# Mutating a nanobody against CheW

The target, chemotaxis protein CheW from Clostridiaceae: MSTAGIDDRKVVVFKIGNEEYATNIGQVERILEFQKITKIPDAPDYLKGVTNCLGRIVPVIDLKKRFGLSDTNVSEGSKIIIAKQDQGDIGLIVDTVSEVIDISDEMMTPPPEIIVGIVKKYIKGLINMDTRIIINLNLGRILSFGEREAIEEMIN

The starting nanobody, numbered sequentially along its chain: EVQLQASGGGLVQPGGSLRLSCAASGITFSDYYVSWYRQAPGKQREVVATINNPGKTRYQDSVEGRFTISRDMAKNTVYLQMNSLKPEDTAVYFCNALHAELLSVEYWGQGTQVTVSS

Co-folded model of the target and the binder:
């Protein structure tokens, strides 16, 4: 189980603002160029709206809002990462997608309780690469089961 | 059918040079991150160099300045020029293509042996 999971050691690196984030490529269905996001009335502020991914309606999450980051009134996405979830895909708006890297145990450190204002539950760990610190996200924790059900009711 | 054909390995003295080639059929490299990996005996496979579709390159620290990844779009071929070779560069080298939009779509070539010894 432990070393057998090394095949999932490829991560896609993306930027939101000045910070670099990553997620395992196994959690990514595809990366889309920025496209129209249709707002949902009365939605929580972390729910940007919905978008069409090859005929499927996919909710789009504003990660800045979800993480409680202080970027006010600004969402400049140039890509949408379609992430796999147990209850269906979600979209994540990011500024850029810069690279895919292989990570090793030596590059990884456990997450602190908080980094750049982001609480530990959203973070798998930190990737130390050259002089860079990349925040490895736990995409499974972005939405709770109840939040996903509430979003699905809004879409339907 | 997708095939990646890696070639150019061999035996070389320390300080020497080799050029590896990875020719593809069934895909167009411009849609892929293309990487060279290597695996030494008893070690895990590691990435050595990567080139993406606009041509941006990235190198492992231990090879930067010595290795150069490049591509020939007309021949659908990616190269790894390896200069100033050291015994620790001894490994089987593999080329890898990862679709830049569909990150689950990945292809591997068979390896080519590089041996650096006196």

All structures and binding effects described here came from computation rather than measurement.

1. The Tyr33Thr variant was predicted to be a far worse binder than the starting design. Tyr33, in CDR1, had rested against target Val100, and with threonine there was no reliable binding pose. The short side chain probably could not reach the surface that the ring had covered.

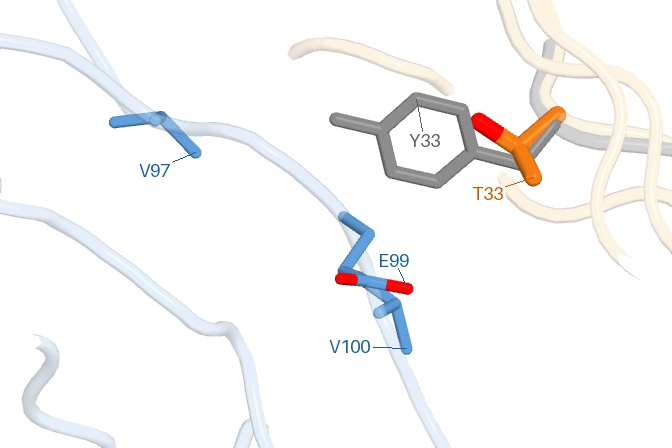
Tyr33Thr laid onto the earlier pose, with the old side chain gray, the new one orange, and target Val97, Glu99 and Val100 blue. Each close-up shows one of several predicted models, with close polar atoms joined by dashes; the discussion ignores those that don't recur across predictions.

2. Following Leu103Arg in CDR3, the nanobody was expected to bind much more weakly, and the starting design remained the current lead. Leu103 had sat among target Val12, Ile25, Val28 and Ile31. The variant could not be placed with confidence, plausibly because burying a charge in this hydrophobic patch was too costly.

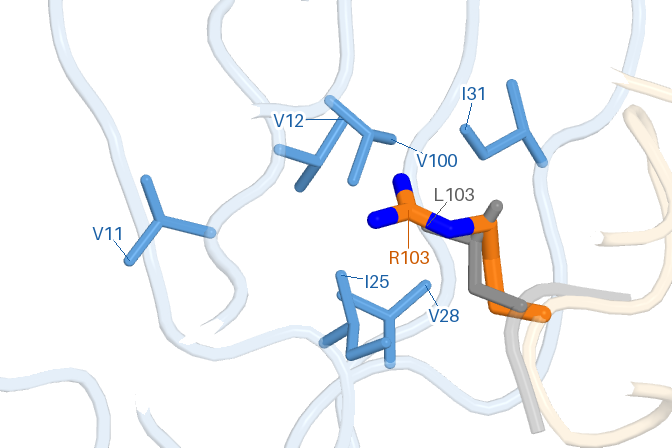
Leu103Arg laid onto the earlier pose, with target Val12, Ile25, Val28 and Ile31.

3. The design with Asn52Ser in CDR2 roughly matched the current lead in predicted binding and was not kept. Asn52 had only grazed target Ser98, and serine made no lasting contact, so there was apparently little to lose.

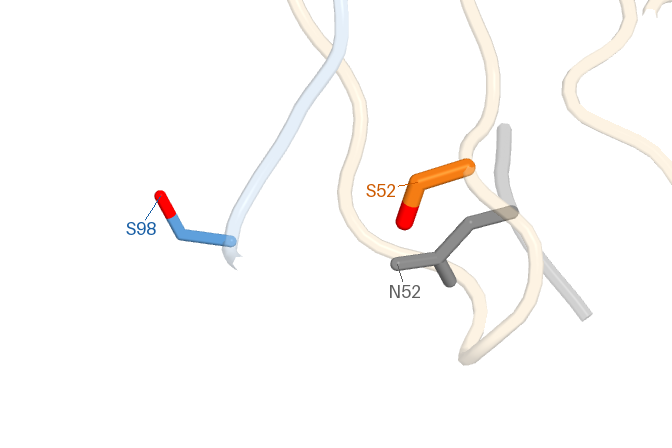
Asn52Ser beside target Ser98.

4. With Asn52Tyr and Arg58Phe together in CDR2, the computed affinity fell steeply, and no dependable pose emerged. Whereas Asn52 had been marginal, Arg58 had lain against target Glu99 and formed a salt bridge with it. Losing the arginine was a possible cause, but this design could not separate the mutations.

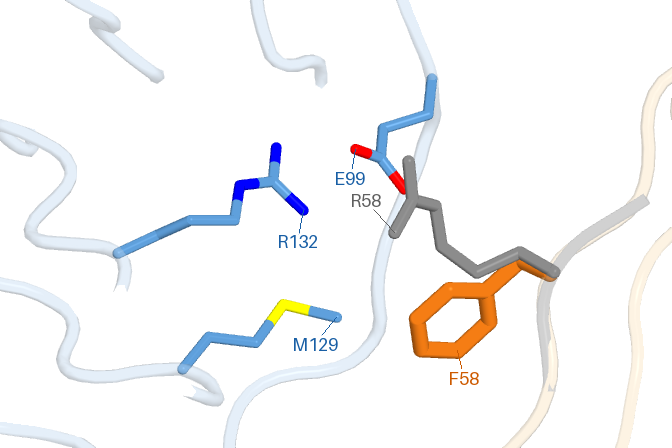
Arg58Phe laid onto the earlier pose, with target Glu99, Met129 and Arg132.

5. For Leu98Met in CDR3, predicted affinity decreased relative to the current lead. Leu98 had touched target Ile25 and Val100, and methionine left the pose uncertain. Both side chains are hydrophobic, so the compact, branched shape of leucine seemed to matter too.

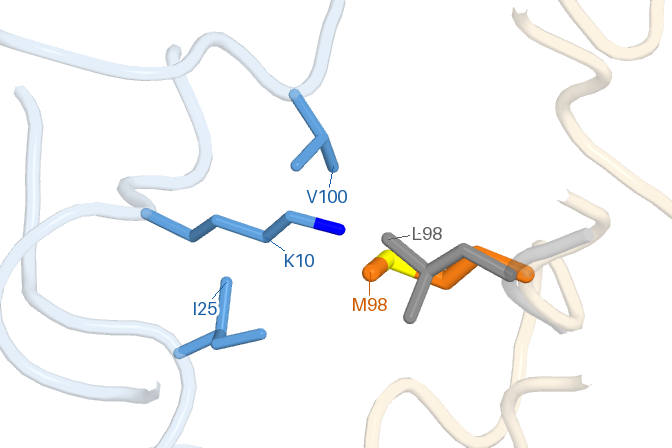
Leu98Met with target Lys10, Ile25 and Val100.

6. Introducing Glu101Gly in CDR3 sharply lowered modelled binding. Glu101 had made a backbone-to-backbone hydrogen bond with target Ile31. Glycine can make that bond in principle, yet the variant had no convincing pose. Its added flexibility may have unsettled the loop that presented the backbone.

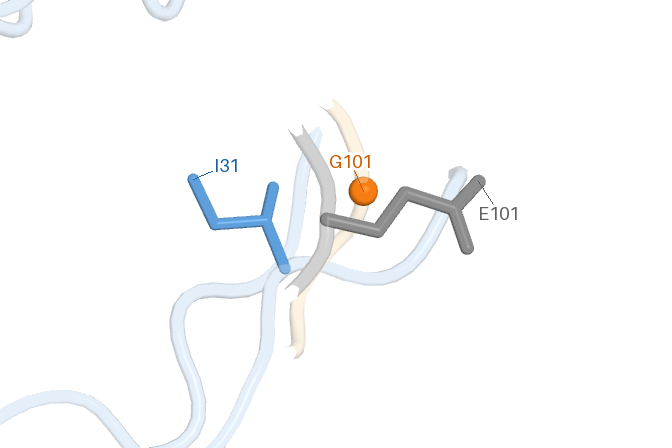
Glu101Gly laid onto the earlier pose, beside target Ile31.

7. The variant combining Leu102Gly and Leu103Val was predicted to be a much poorer binder than the current lead. In CDR3, Leu102 had leaned on target Arg30, while Leu103 had occupied the hydrophobic patch. No clear pose remained, perhaps because too much nonpolar surface had been removed, though neither mutation could be blamed individually.

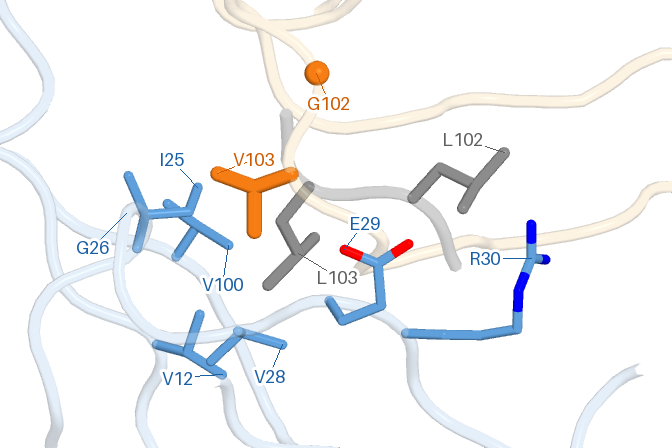
Leu102Gly and Leu103Val with target Val12, Ile25, Val28 and Arg30.

8. After Leu98Asp, the nanobody was computed to bind far more weakly. Aspartate put a charge where leucine had met target Ile25 and Val100, and the complex could not be modelled reliably. The loss exceeded that with methionine, consistent with an extra penalty for stripping water from a carboxylate.

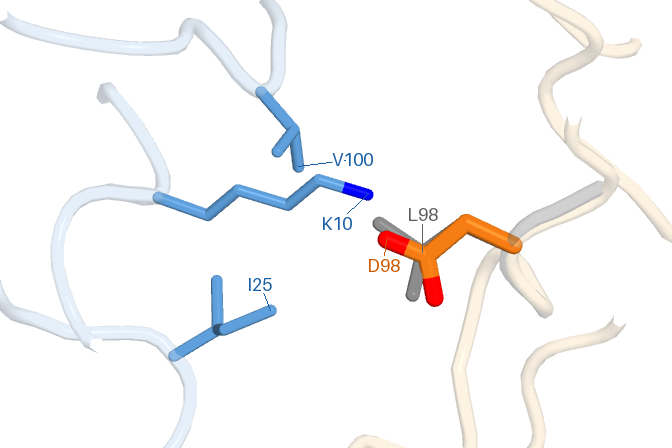
Leu98Asp laid onto the earlier pose, with target Lys10, Ile25 and Val100.

9. The design with Leu103Tyr was predicted to outbind the starting design and became the current lead. Tyrosine kept the contacts with target Val12, Ile25, Val28 and Ile31 and also reached Val100, suggesting that the larger ring covered the patch more fully. Elsewhere, binder Glu101 settled against target Ile31, and binder Arg58 gained a salt bridge with target Asp130, which was no longer close to the like charge of binder Asp61.

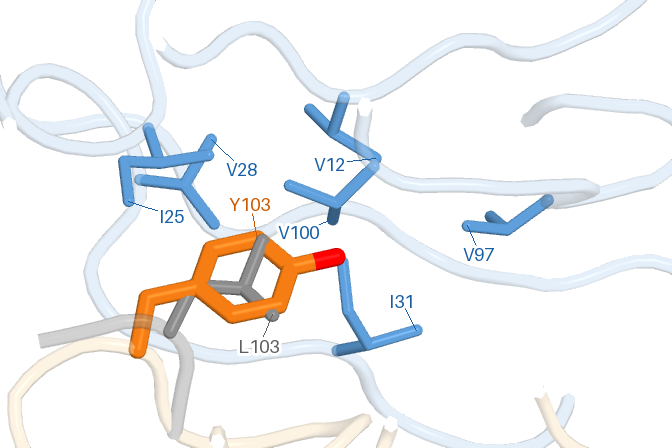
Leu103Tyr among target Val12, Ile25, Val28, Ile31 and Val100.

10. With Arg58Ile added to the Tyr103 design, the modelled affinity moved downward, and the mutation was dropped. In the current lead, Arg58 had formed salt bridges with target Glu99 and Asp130 and touched target Met129, despite the nearby positive charge of target Arg132. Isoleucine merely rested against Glu99, presumably lacking the reach and charge for the other interactions.

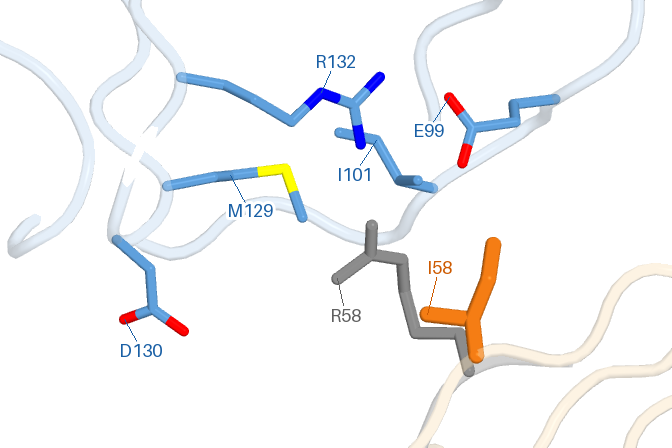
Arg58Ile with target Glu99, Met129, Asp130 and Arg132.

11. For Tyr33Glu, computed affinity decreased greatly relative to the current lead, where the ring had lain against target Glu99 and Val100. Glutamate gave no trustworthy pose. Repulsion from Glu99 may have contributed, but neutral threonine had also fared badly, which pointed to loss of the ring as the shared cause.

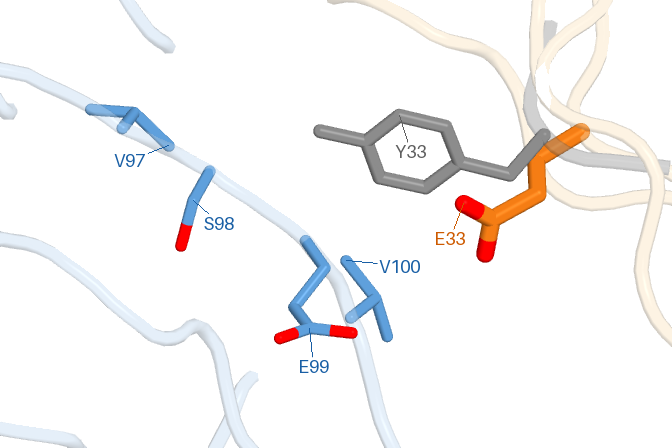
Tyr33Glu with target Val97, Ser98, Glu99 and Val100.

12. Introducing Asn52Tyr raised predicted binding, and the current lead now carried both Tyr52 and Tyr103. In the preceding lead, Asn52 had hydrogen-bonded to the backbone of target Ser98. Tyrosine instead lay against target Glu99 and Val100 and hydrogen-bonded to the Val100 backbone, while binder Tyr33 lost its contact with Glu99. This cast suspicion on Arg58Phe in design 4, although that design had also lacked Tyr103.

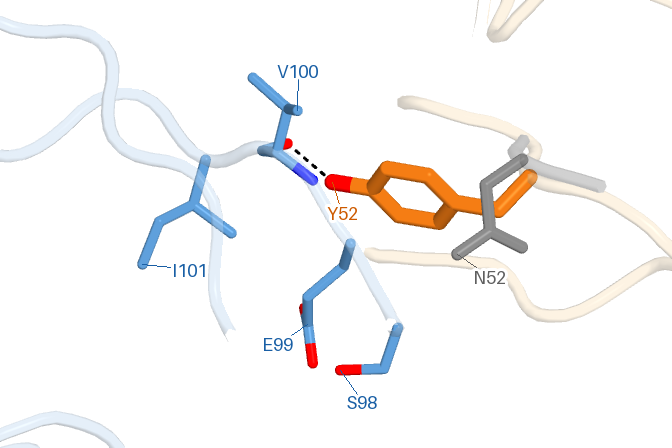
Asn52Tyr with target Ser98, Glu99, Val100 and Ile101.

13. The Arg58Glu variant was modelled as a far worse binder than the current lead. Arg58 had contacted target Met129 and paired with target Asp130, and glutamate yielded no settled pose. An acid near target Glu99 and Asp130 was probably repelled, which would explain a larger loss than with isoleucine.

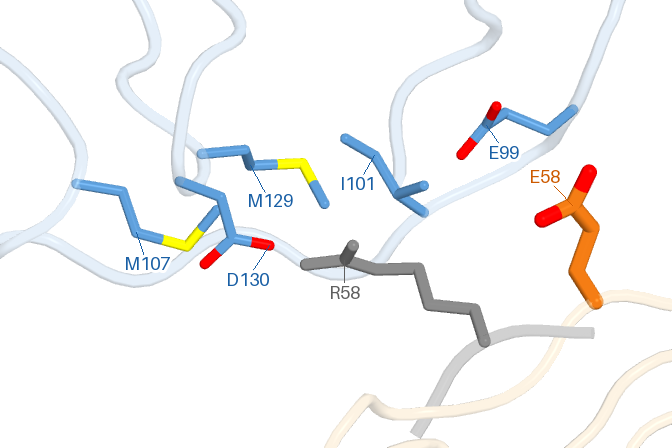
Arg58Glu with target Glu99, Met129 and Asp130.

14. Following Tyr52Phe, the nanobody was expected to bind more weakly, so tyrosine stayed. Phenylalanine still covered target Glu99 and Val100, but the hydrogen bond to the Val100 backbone was gone. Since these side chains differ only by a hydroxyl, that bond appeared to contribute beyond the packing of the ring.

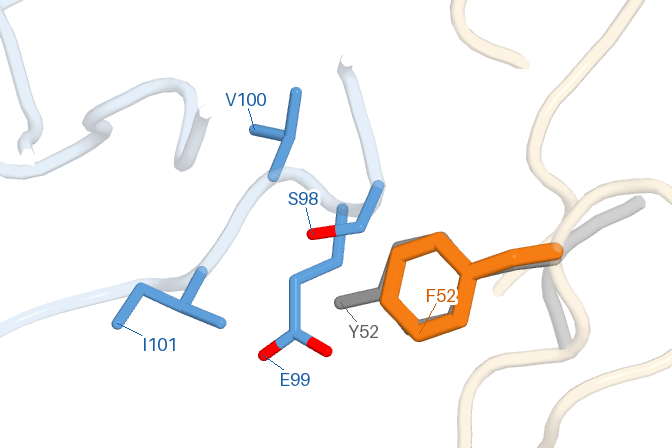
Tyr52Phe with target Ser98, Glu99, Val100 and Ile101.

15. The design with Leu102Glu and Tyr103Leu fell far short of the current lead in predicted binding. Glu102 stayed against target Arg30 and even formed a salt bridge with it, but Leu103 did not reach target Val100, and binder Glu101 lost its packing against target Ile31. Undoing the earlier tyrosine gain probably explained part of the drop. The effect of Glu102 itself remained unresolved, and neither mutation was kept.

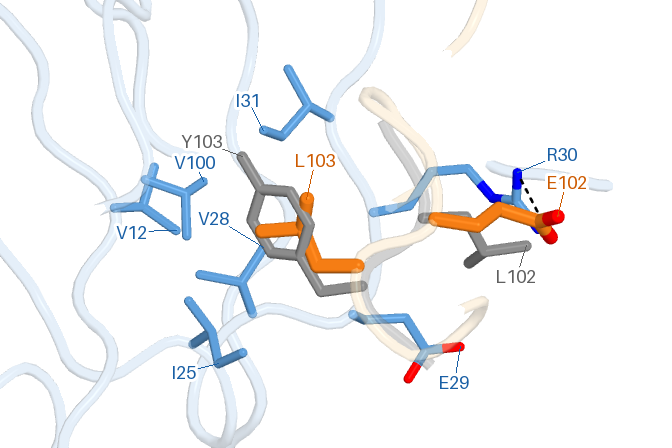
Leu102Glu and Tyr103Leu with target Val12, Ile25, Arg30, Ile31 and Val100.

16. With Asn53Ser in CDR2 and Glu101Asn in CDR3, the computed affinity moved upward, and both mutations were kept. Neither residue at binder position 53 had a persistent contact with the target. Asn101 preserved the backbone hydrogen bond and packing with target Ile31 while removing a negative charge near target Glu33. Relief of that repulsion was a reasonable explanation, but neither mutation was tested alone.

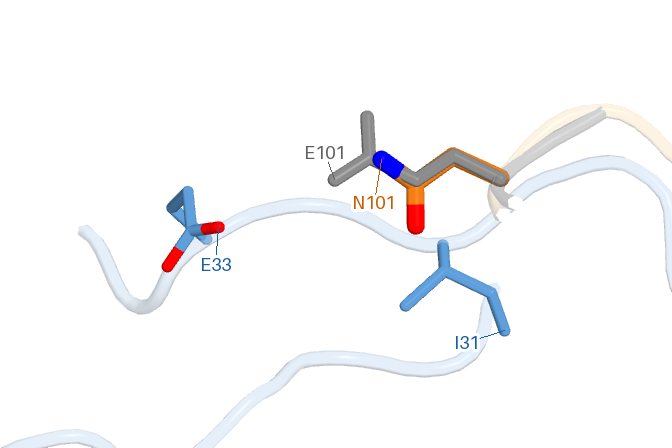
Glu101Asn with target Ile31 and Glu33.

Design 16 was the best overall. It carried Asn52Tyr, Asn53Ser, Glu101Asn and Leu103Tyr, had a confidently modelled interface, and was predicted to bind far better than the starting nanobody.

Its sequence: EVQLQASGGGLVQPGGSLRLSCAASGITFSDYYVSWYRQAPGKQREVVATIYSPGKTRYQDSVEGRFTISRDMAKNTVYLQMNSLKPEDTAVYFCNALHANLYSVEYWGQGTQVTVSS

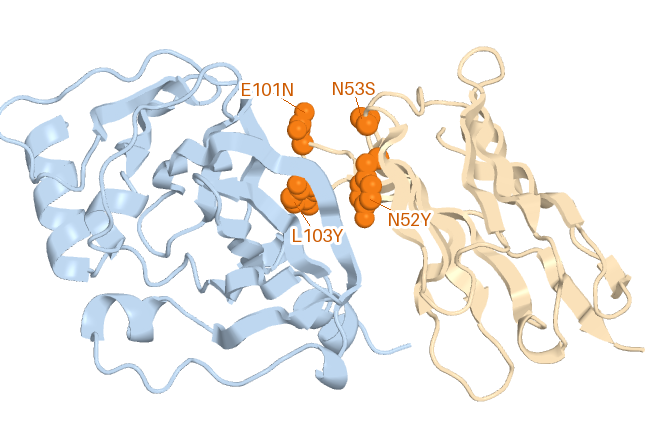
The final complex, with CheW pale blue, the nanobody pale orange, and the side chains that differ from the start as orange spheres.

Taken together, the predictions favored a binder that covered the hydrophobic surface formed by target Val12, Ile25, Val28, Ile31 and Val100. Tyrosine did best at binder position 103, while binder Tyr33, Tyr52 and Leu98 also converged on target Val100. The preferred side chains were a ring at 33, a ring with a hydrogen-bonding hydroxyl at 52, and a branched hydrophobe at 98.

Around that core, the predictions favored keeping binder Arg58, although in the final model it lay against target Met129 without a salt bridge, and binder Lys56 paired with target Glu99. Binder position 101 supplied a backbone hydrogen bond to target Ile31 and accommodated neutral asparagine, with binder Leu102 resting on target Arg30. Binder Tyr37, Val47 and Glu106 engaged the area around target Lys10 and Asp102 but were never varied. The changes to avoid, by these predictions, were charges at binder positions 98 and 103, small or acidic residues at 33, hydrophobic or acidic replacements at 58, and glycine at 101.